# Tuning a minibinder against an HVO-0163 helix-turn-helix protein

The target is the HVO-0163 N-terminal HTH domain-containing protein.

Target sequence: MAESLLTSRERVLALVTSQPGLHLRELPRRLGLSLRSVRYHLEGLEESDRVTPHRSGRFARWFAAGAFSTEDRTLISALRVRGQRAILSELLREGPMRFASLEKATGLSSATLVQYLHRLSSDALIEAAEDRRYRLRDPSAIDLRLSLYRERFPDLLADAARQIFDEK

Starting binder: SRRRRRAMNADDEEVLADLESLAAEAEDMDPDDLLELMDQIENLLDATGGEDPRAIDLFNRVERTYDRAVARAAR

Computed backbone of the complex, before any changes:
Amino acid sequence: MAESLLTSRERVLALVTSQPGLHLRELPRRLGLSLRSVRYHLEGLEESDRVTPHRSGRFARWFAAGAFSTEDRTLISALRVRGQRAILSELLREGPMRFASLEKATGLSSATLVQYLHRLSSDALIEAAEDRRYRLRDPSAIDLRLSLYRERFPDLLADAARQIFDEK
Amino acid sequence: SRRRRRAMNADDEEVLADLESLAAEAEDMDPDDLLELMDQIENLLDATGGEDPRAIDLFNRVERTYDRAVARAAR
Repeated sequence: MAESLLTSRERVLALVTSQPGLHLRELPRRLGLSLRSVRYHLEGLEESDRVTPHRSGRFARWFAAGAFSTEDRTLISALRVRGQRAILSELLREGPMRFASLEKATGLSSATLVQYLHRLSSDALIEAAEDRRYRLRDPSAIDLRLSLYRERFPDLLADAARQIFDEK
Repeated sequence: SRRRRRAMNADDEEVLADLESLAAEAEDMDPDDLLELMDQIENLLDATGGEDPRAIDLFNRVERTYDRAVARAAR
């Protein structure tokens, strides 16, 4: 395997580079390394400016340094969470939507939808609109970025690709 | 993040109640959504000094659910 030609640290960097925004907990399984070992390598890579965390509490999502803007890291992180990806997809397709419409369209429970709308708003990806609707803050920028990500990172949008791209 | 202990305030109690409600549906969640829930519980633990036994128990229960979900997907 190509992995037998790389050090563990090089394998961590290669995975983070090819699959941006993977959660810390996902890395050990994909690499066959312990969580302690992965943390050790990420710390070294961060200290040498090769990777950058996008922090959501203590369990960050990881990116190659210099490859993405803060806005890209925020969007990619949201797209990695199935329910958040579903909300963003519906808002991109349908425009501004009320809570009940999002609940029906995404199939998320009310509790999950409340939490994800709060997170997406805090991340400046969505905002309140008139008549108690939510909308994407910058739909054109998101649409452009999704098109670029689909080409370069095909696994990033796997569950949502049909809705975002096939219906446009 | 803060290391010092602080008591749960009313806002923290509301957050914990919301997370408990979400966790009641954990067995039906995709692994990606379970990771997000674990992150939210860890944020509460970090904000409240990491010692609230209800939040610790909740994290551990969701983590076990996540481990099972990942194991099923690997089969």

All structures and binding outcomes here are computer predictions rather than measurements.

## 1. D18E/L22F/E36Q

Once D18E/L22F/E36Q is adopted, the binder is predicted to bind more loosely. Its Glu18 gains a hydrogen bond to target Gln115, and its Phe22 trades target Ala111 for Tyr116. Binder Gln36 still rests on target Val81 and Tyr116 but, being neutral, gives up the salt bridge to Arg119, one plausible cost.

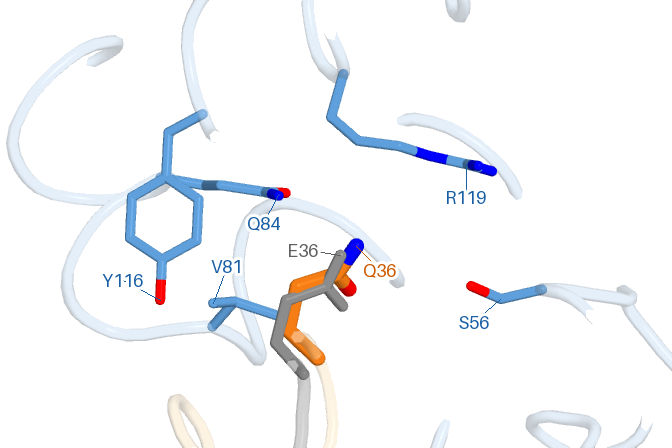
E36Q beside target Val81, Tyr116 and Arg119, with the old side chain gray, the new one orange and target residues blue. The close-ups each come from a single predicted structure, whose polar contacts are dashed; the text follows the consensus of the predictions, so the two can differ.

## 2. L22P/D39N/E42D

After L22P/D39N/E42D, the binder is expected to bind more loosely, and its pose shifts. Proline, a poor fit for helices, loses the contacts binder Leu22 made with target Ala111, Thr112 and Gln115. Binder Asn39 lacks the hydrogen bond to target His23, while the shorter Asp42 bonds to the backbone of target Arg58 instead of pairing with its charge. Any of these could contribute.

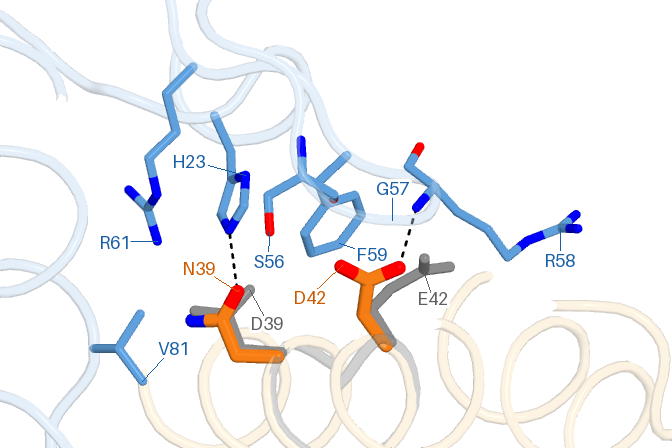
E42D and D39N near target His23, Arg58 and Phe59, with the old binder laid onto the new pose.

## 3. D30N/E36R/E42Q

Owing to D30N/E36R/E42Q, the modelled complex weakens sharply, and no reliable pose emerges. The binder loses acids that faced target Arg82, Arg119 and Arg58, and its Arg36 would put a positive charge beside target Arg119. A charge mismatch is a reasonable inference.

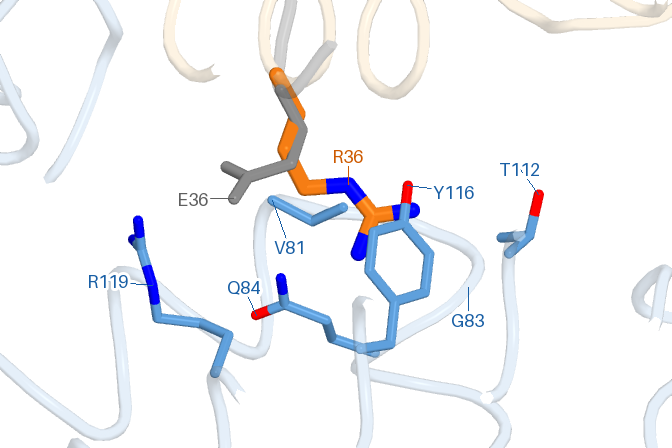
E36R overlaid on the parent's pose, near target Val81, Tyr116 and Arg119.

## 4. D39Q

With D39Q, the binder's predicted hold on the target loosens. Asp39 in the binder's second helix hydrogen-bonded to target His23, whereas Gln39 lies against target Phe59. Since asparagine also lacked that bond, the short carboxylate appears to suit the histidine better than an amide does.

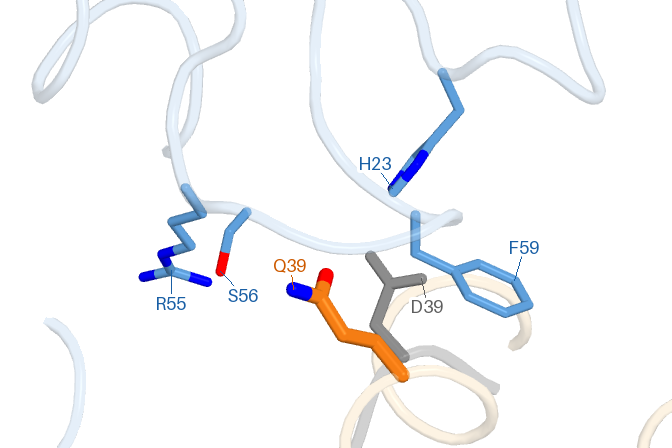
D39Q beside target His23 and Phe59.

## 5. D18N/D30H/E36F

Predicted affinity following D18N/D30H/E36F increases greatly over the parent sequence. Binder Phe36 gives up the salt bridge but lies against target Val81, Tyr116 and Arg119, a patch whose ring and nonpolar stretches could suit an aromatic side chain. In the binder's loop, His30 keeps the contact with target Arg82, while binder Asn18 only grazes target Gln115. Phe36 is an attractive explanation, though it is not tested alone. This variant becomes the parent sequence.

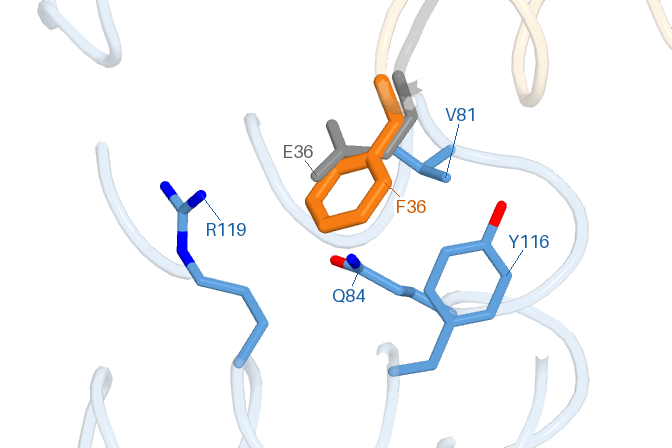
E36F among target Val81, Gln84, Tyr116 and Arg119.

## 6. E25K/D32F/L35I/A74K

Once E25K/D32F/L35I/A74K is adopted, predicted binding is far looser, with no dependable pose. In the parent, binder Glu25 hydrogen-bonds to target Ser109 and Thr112, and binder Leu35 nestles against target His23, Arg25 and Glu26. Both are altered, and lysines are added opposite an arginine-rich surface. Any benefit from moving binder Asp32's charge away from target Glu26 is hidden.

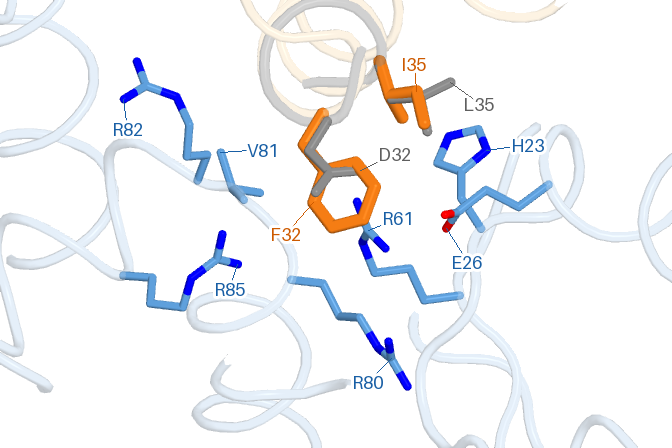
D32F and L35I overlaid on the parent's pose, near target His23, Glu26 and Arg80.

## 7. H30D/F36E/Y66F/V70A

After H30D/F36E/Y66F/V70A, the binder is predicted to bind much more loosely. Its Glu36 restores the salt bridge to target Arg119, and its Asp30 still touches target Arg82. In the binder's third helix, Phe66 only skims target Arg25, where tyrosine had rested, and Ala70 still meets target Arg29. The result fits a preference for a ring at binder position 36, without isolating it.

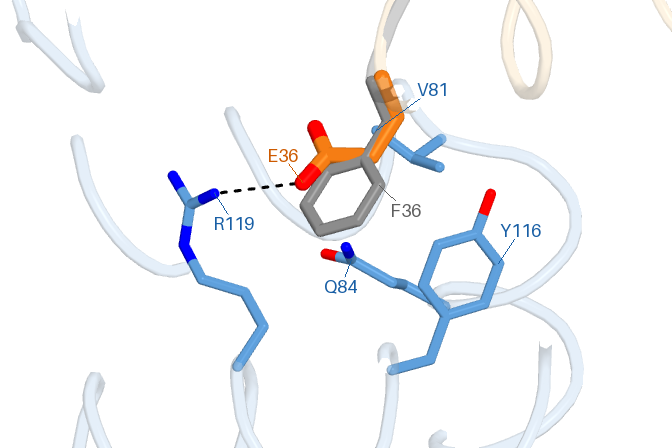
F36E beside target Val81, Tyr116 and Arg119.

## 8. F36T/Q40E/E63Q

Owing to F36T/Q40E/E63Q, the predicted complex weakens. The binder's small Thr36 reaches only target Tyr116, and its neutral Gln63 loses the salt bridge to target Arg25, as does the unchanged binder Asp67. A new bridge from binder Glu40 to target Arg119 apparently cannot compensate.

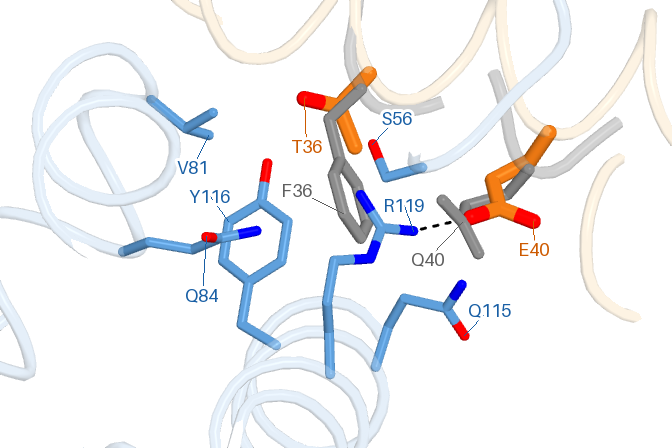
F36T and Q40E near target Val81, Tyr116 and Arg119.

## 9. D33A

With D33A, the modelled hold on the target loosens. Asp33, early in the binder's second helix, formed a salt bridge with target Arg82 and hydrogen bonds with Tyr116 and the Gly83 backbone. Alanine can make none of these. Binder His30 and Asp32 pick up bonds to target Arg82, but these seem an incomplete replacement.

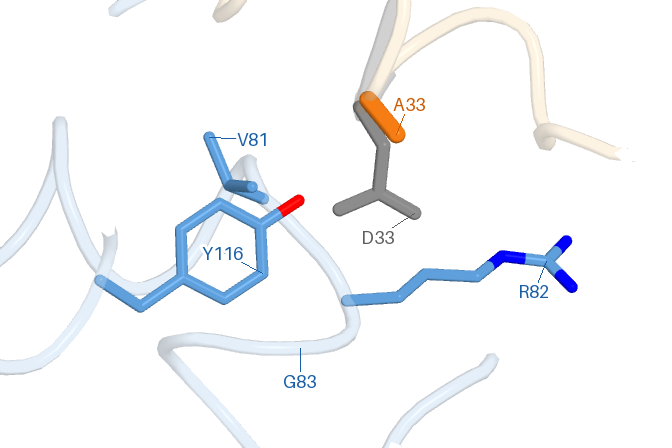
D33A beside target Arg82, Gly83 and Tyr116.

## 10. L22V

Following L22V, predicted affinity increases relative to the parent sequence. Valine in the binder's first helix keeps leucine's contacts with target Ala111 and Thr112 but leaves Gln115, which binder Phe36 now reaches. A compact hydrophobic group may let the helices settle better, although several other contacts disappear and the gain is not fully explained. L22V is carried forward.

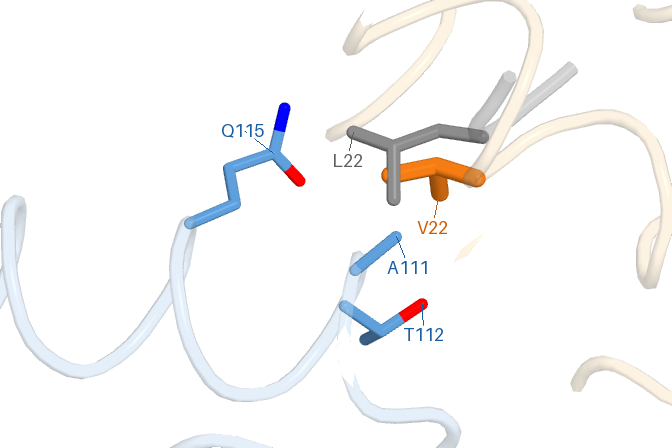
L22V beside target Ala111, Thr112 and Gln115.

## 11. F36V/D46E/E63I

Once F36V/D46E/E63I is adopted, the binder is expected to bind far more loosely. Its Val36 retains target Val81 and Tyr116 but falls short of Gln115 and Arg119, and its Ile63 cannot pair with target Arg25. Binder Glu46 preserves the salt bridge to target Arg58, so the other two substitutions are the likelier causes.

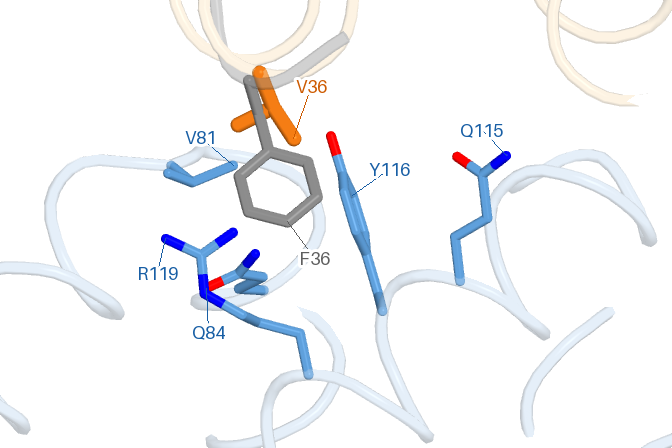
F36V among target Val81, Gln115, Tyr116 and Arg119.

## 12. L37F/D67E/V70A/A71E

After L37F/D67E/V70A/A71E, the binder is predicted to bind tighter. Its Phe37 reaches target Thr112, Gln115 and Tyr116, where leucine made no lasting contact. The longer binder Glu67 forms salt bridges with target Arg25 and Arg29, while binder Ala70 and Glu71 merely brush that Arg29. Binder Asn18 also gains a hydrogen bond to the backbone of target Ala111. Added packing and charge pairing may both help, and all four substitutions enter the parent sequence.

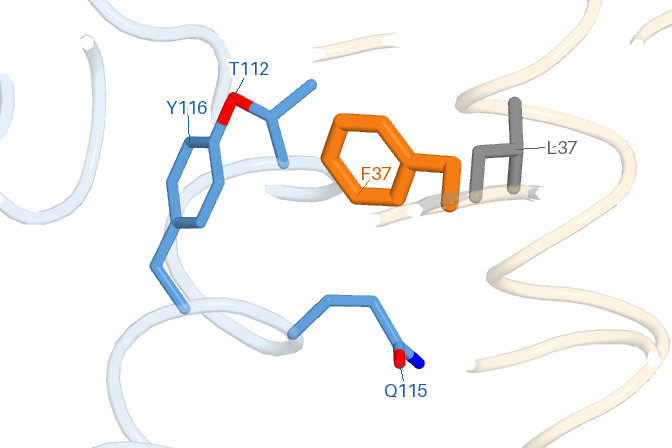
L37F beside target Thr112, Gln115 and Tyr116.

## 13. E25P/D33G/F37Y

Owing to E25P/D33G/F37Y, the modelled complex weakens greatly. Binder Pro25 loses the hydrogen bond to target Ser109, Gly33 drops those to target Arg82, Gly83 and Tyr116, and Tyr37 does not keep phenylalanine's packing. Proline and glycine may also unsettle the binder's helices.

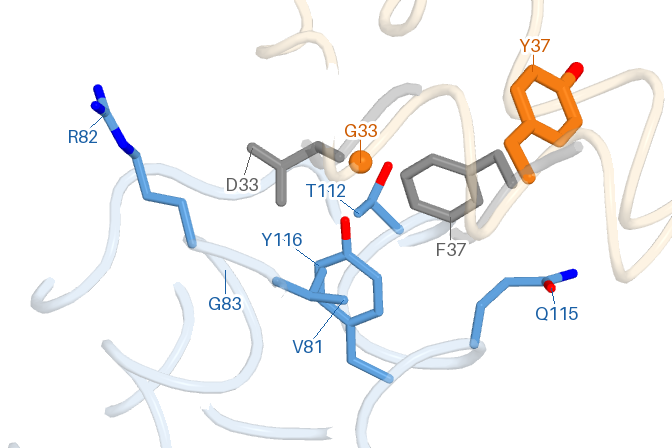
D33G and F37Y near target Arg82, Gly83, Thr112 and Tyr116.

## 14. H30R/F37W/Y66R/E67K

With H30R/F37W/Y66R/E67K, the predicted hold loosens drastically, and the pose is uncertain. The binder's new positive charges would face target Arg82, Arg25 and Arg29, suggesting repulsion. Its bulky Trp37 may also crowd the space phenylalanine filled, but these effects cannot be separated.

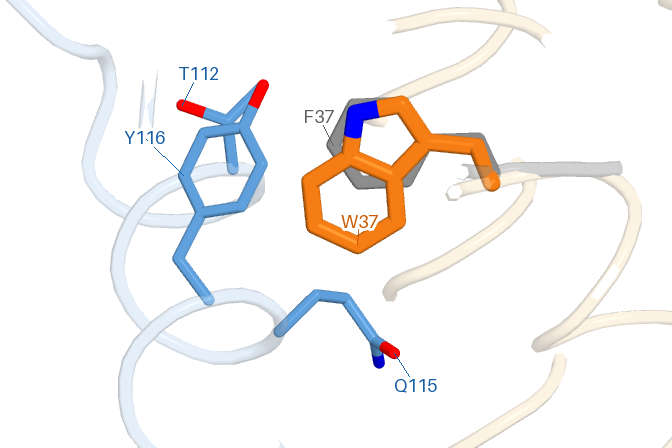
F37W overlaid on the parent's pose, near target Thr112, Gln115 and Tyr116.

## 15. D12E/V15L/E25D/Q40V

Predicted affinity following D12E/V15L/E25D/Q40V is roughly maintained. Binder position 12 stays off the interface, and positions 15 and 40 only skirt target Gln115 before and after. The shorter binder Asp25 loses the hydrogen bond to target Ser109, suggesting that this bond is dispensable here. The parent sequence is retained.

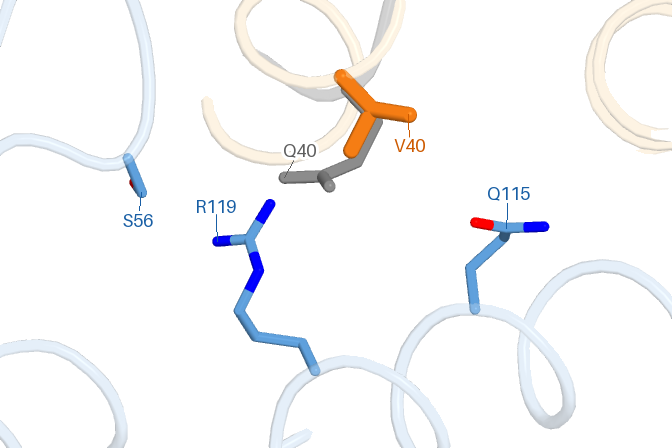
Q40V near target Ser56, Gln115 and Arg119.

## 16. D33F

Once D33F is adopted, the binder is predicted to bind much more loosely. Its new ring touches target Thr112 and Tyr116 but cannot replace aspartate's hydrogen bonds to Tyr116 and the Arg82 and Gly83 backbone. Binder Phe37 also loses contact with target Tyr116. As with alanine and glycine, the site seems to miss its polar anchor.

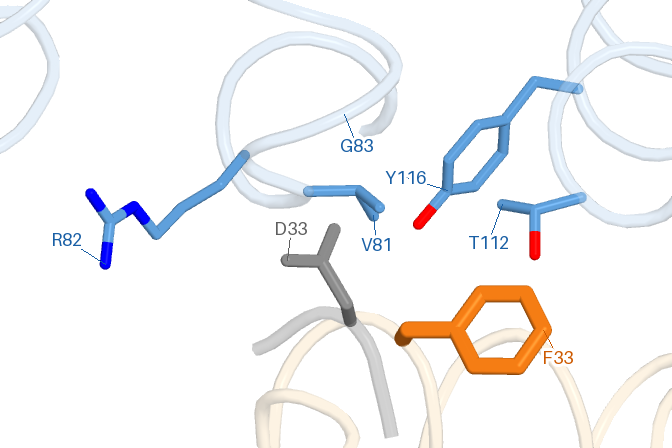
D33F beside target Arg82, Gly83, Thr112 and Tyr116.

## What this target wants

The best design is variant 12, carrying D18N/L22V/D30H/E36F/L37F/D67E/V70A/A71E. It has a confidently modelled interface and is predicted to bind far better than the starting binder.

Final binder: SRRRRRAMNADDEEVLANLESVAAEAEDMHPDDLLFFMDQIENLLDATGGEDPRAIDLFNRVERTYERAAERAAR

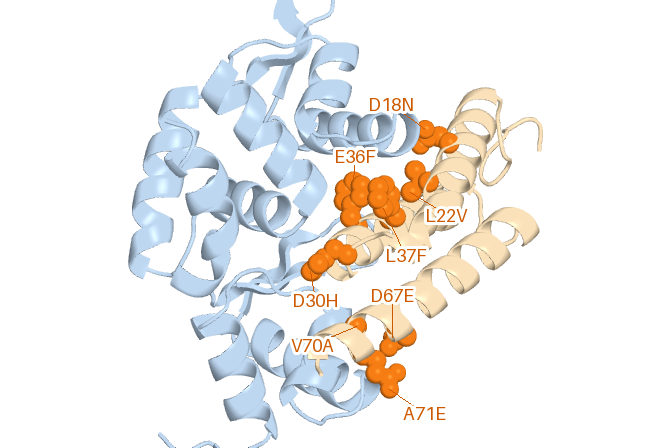
The final complex, with the target pale blue, the binder pale orange and side chains that differ from the start as orange spheres.

Single substitutions give the clearest guidance. The predictions favor binder Asp33 against target Tyr116 and the Arg82–Gly83 backbone, binder Asp39 against target His23, and a compact valine at binder position 22 against target Ala111 and Thr112.

Combined substitutions suggest phenylalanines at binder positions 36 and 37, covering the target surface around Val81, Gln115, Tyr116 and Arg119. They also favor binder glutamates at 42, facing target Arg58, and at 63 and 67, facing the helix bearing target Arg25 and Arg29. Binder Asn18, His30, Leu35 and Tyr66 add contacts whose individual worth is untested.

The predictions argue against adding positive charge opposite the target's arginines, placing proline or glycine in the binder's contacting helices, shrinking its Phe36 or enlarging its Phe37. Aromatic packing appears useful only where it leaves the binder's aspartate hydrogen bonds in place.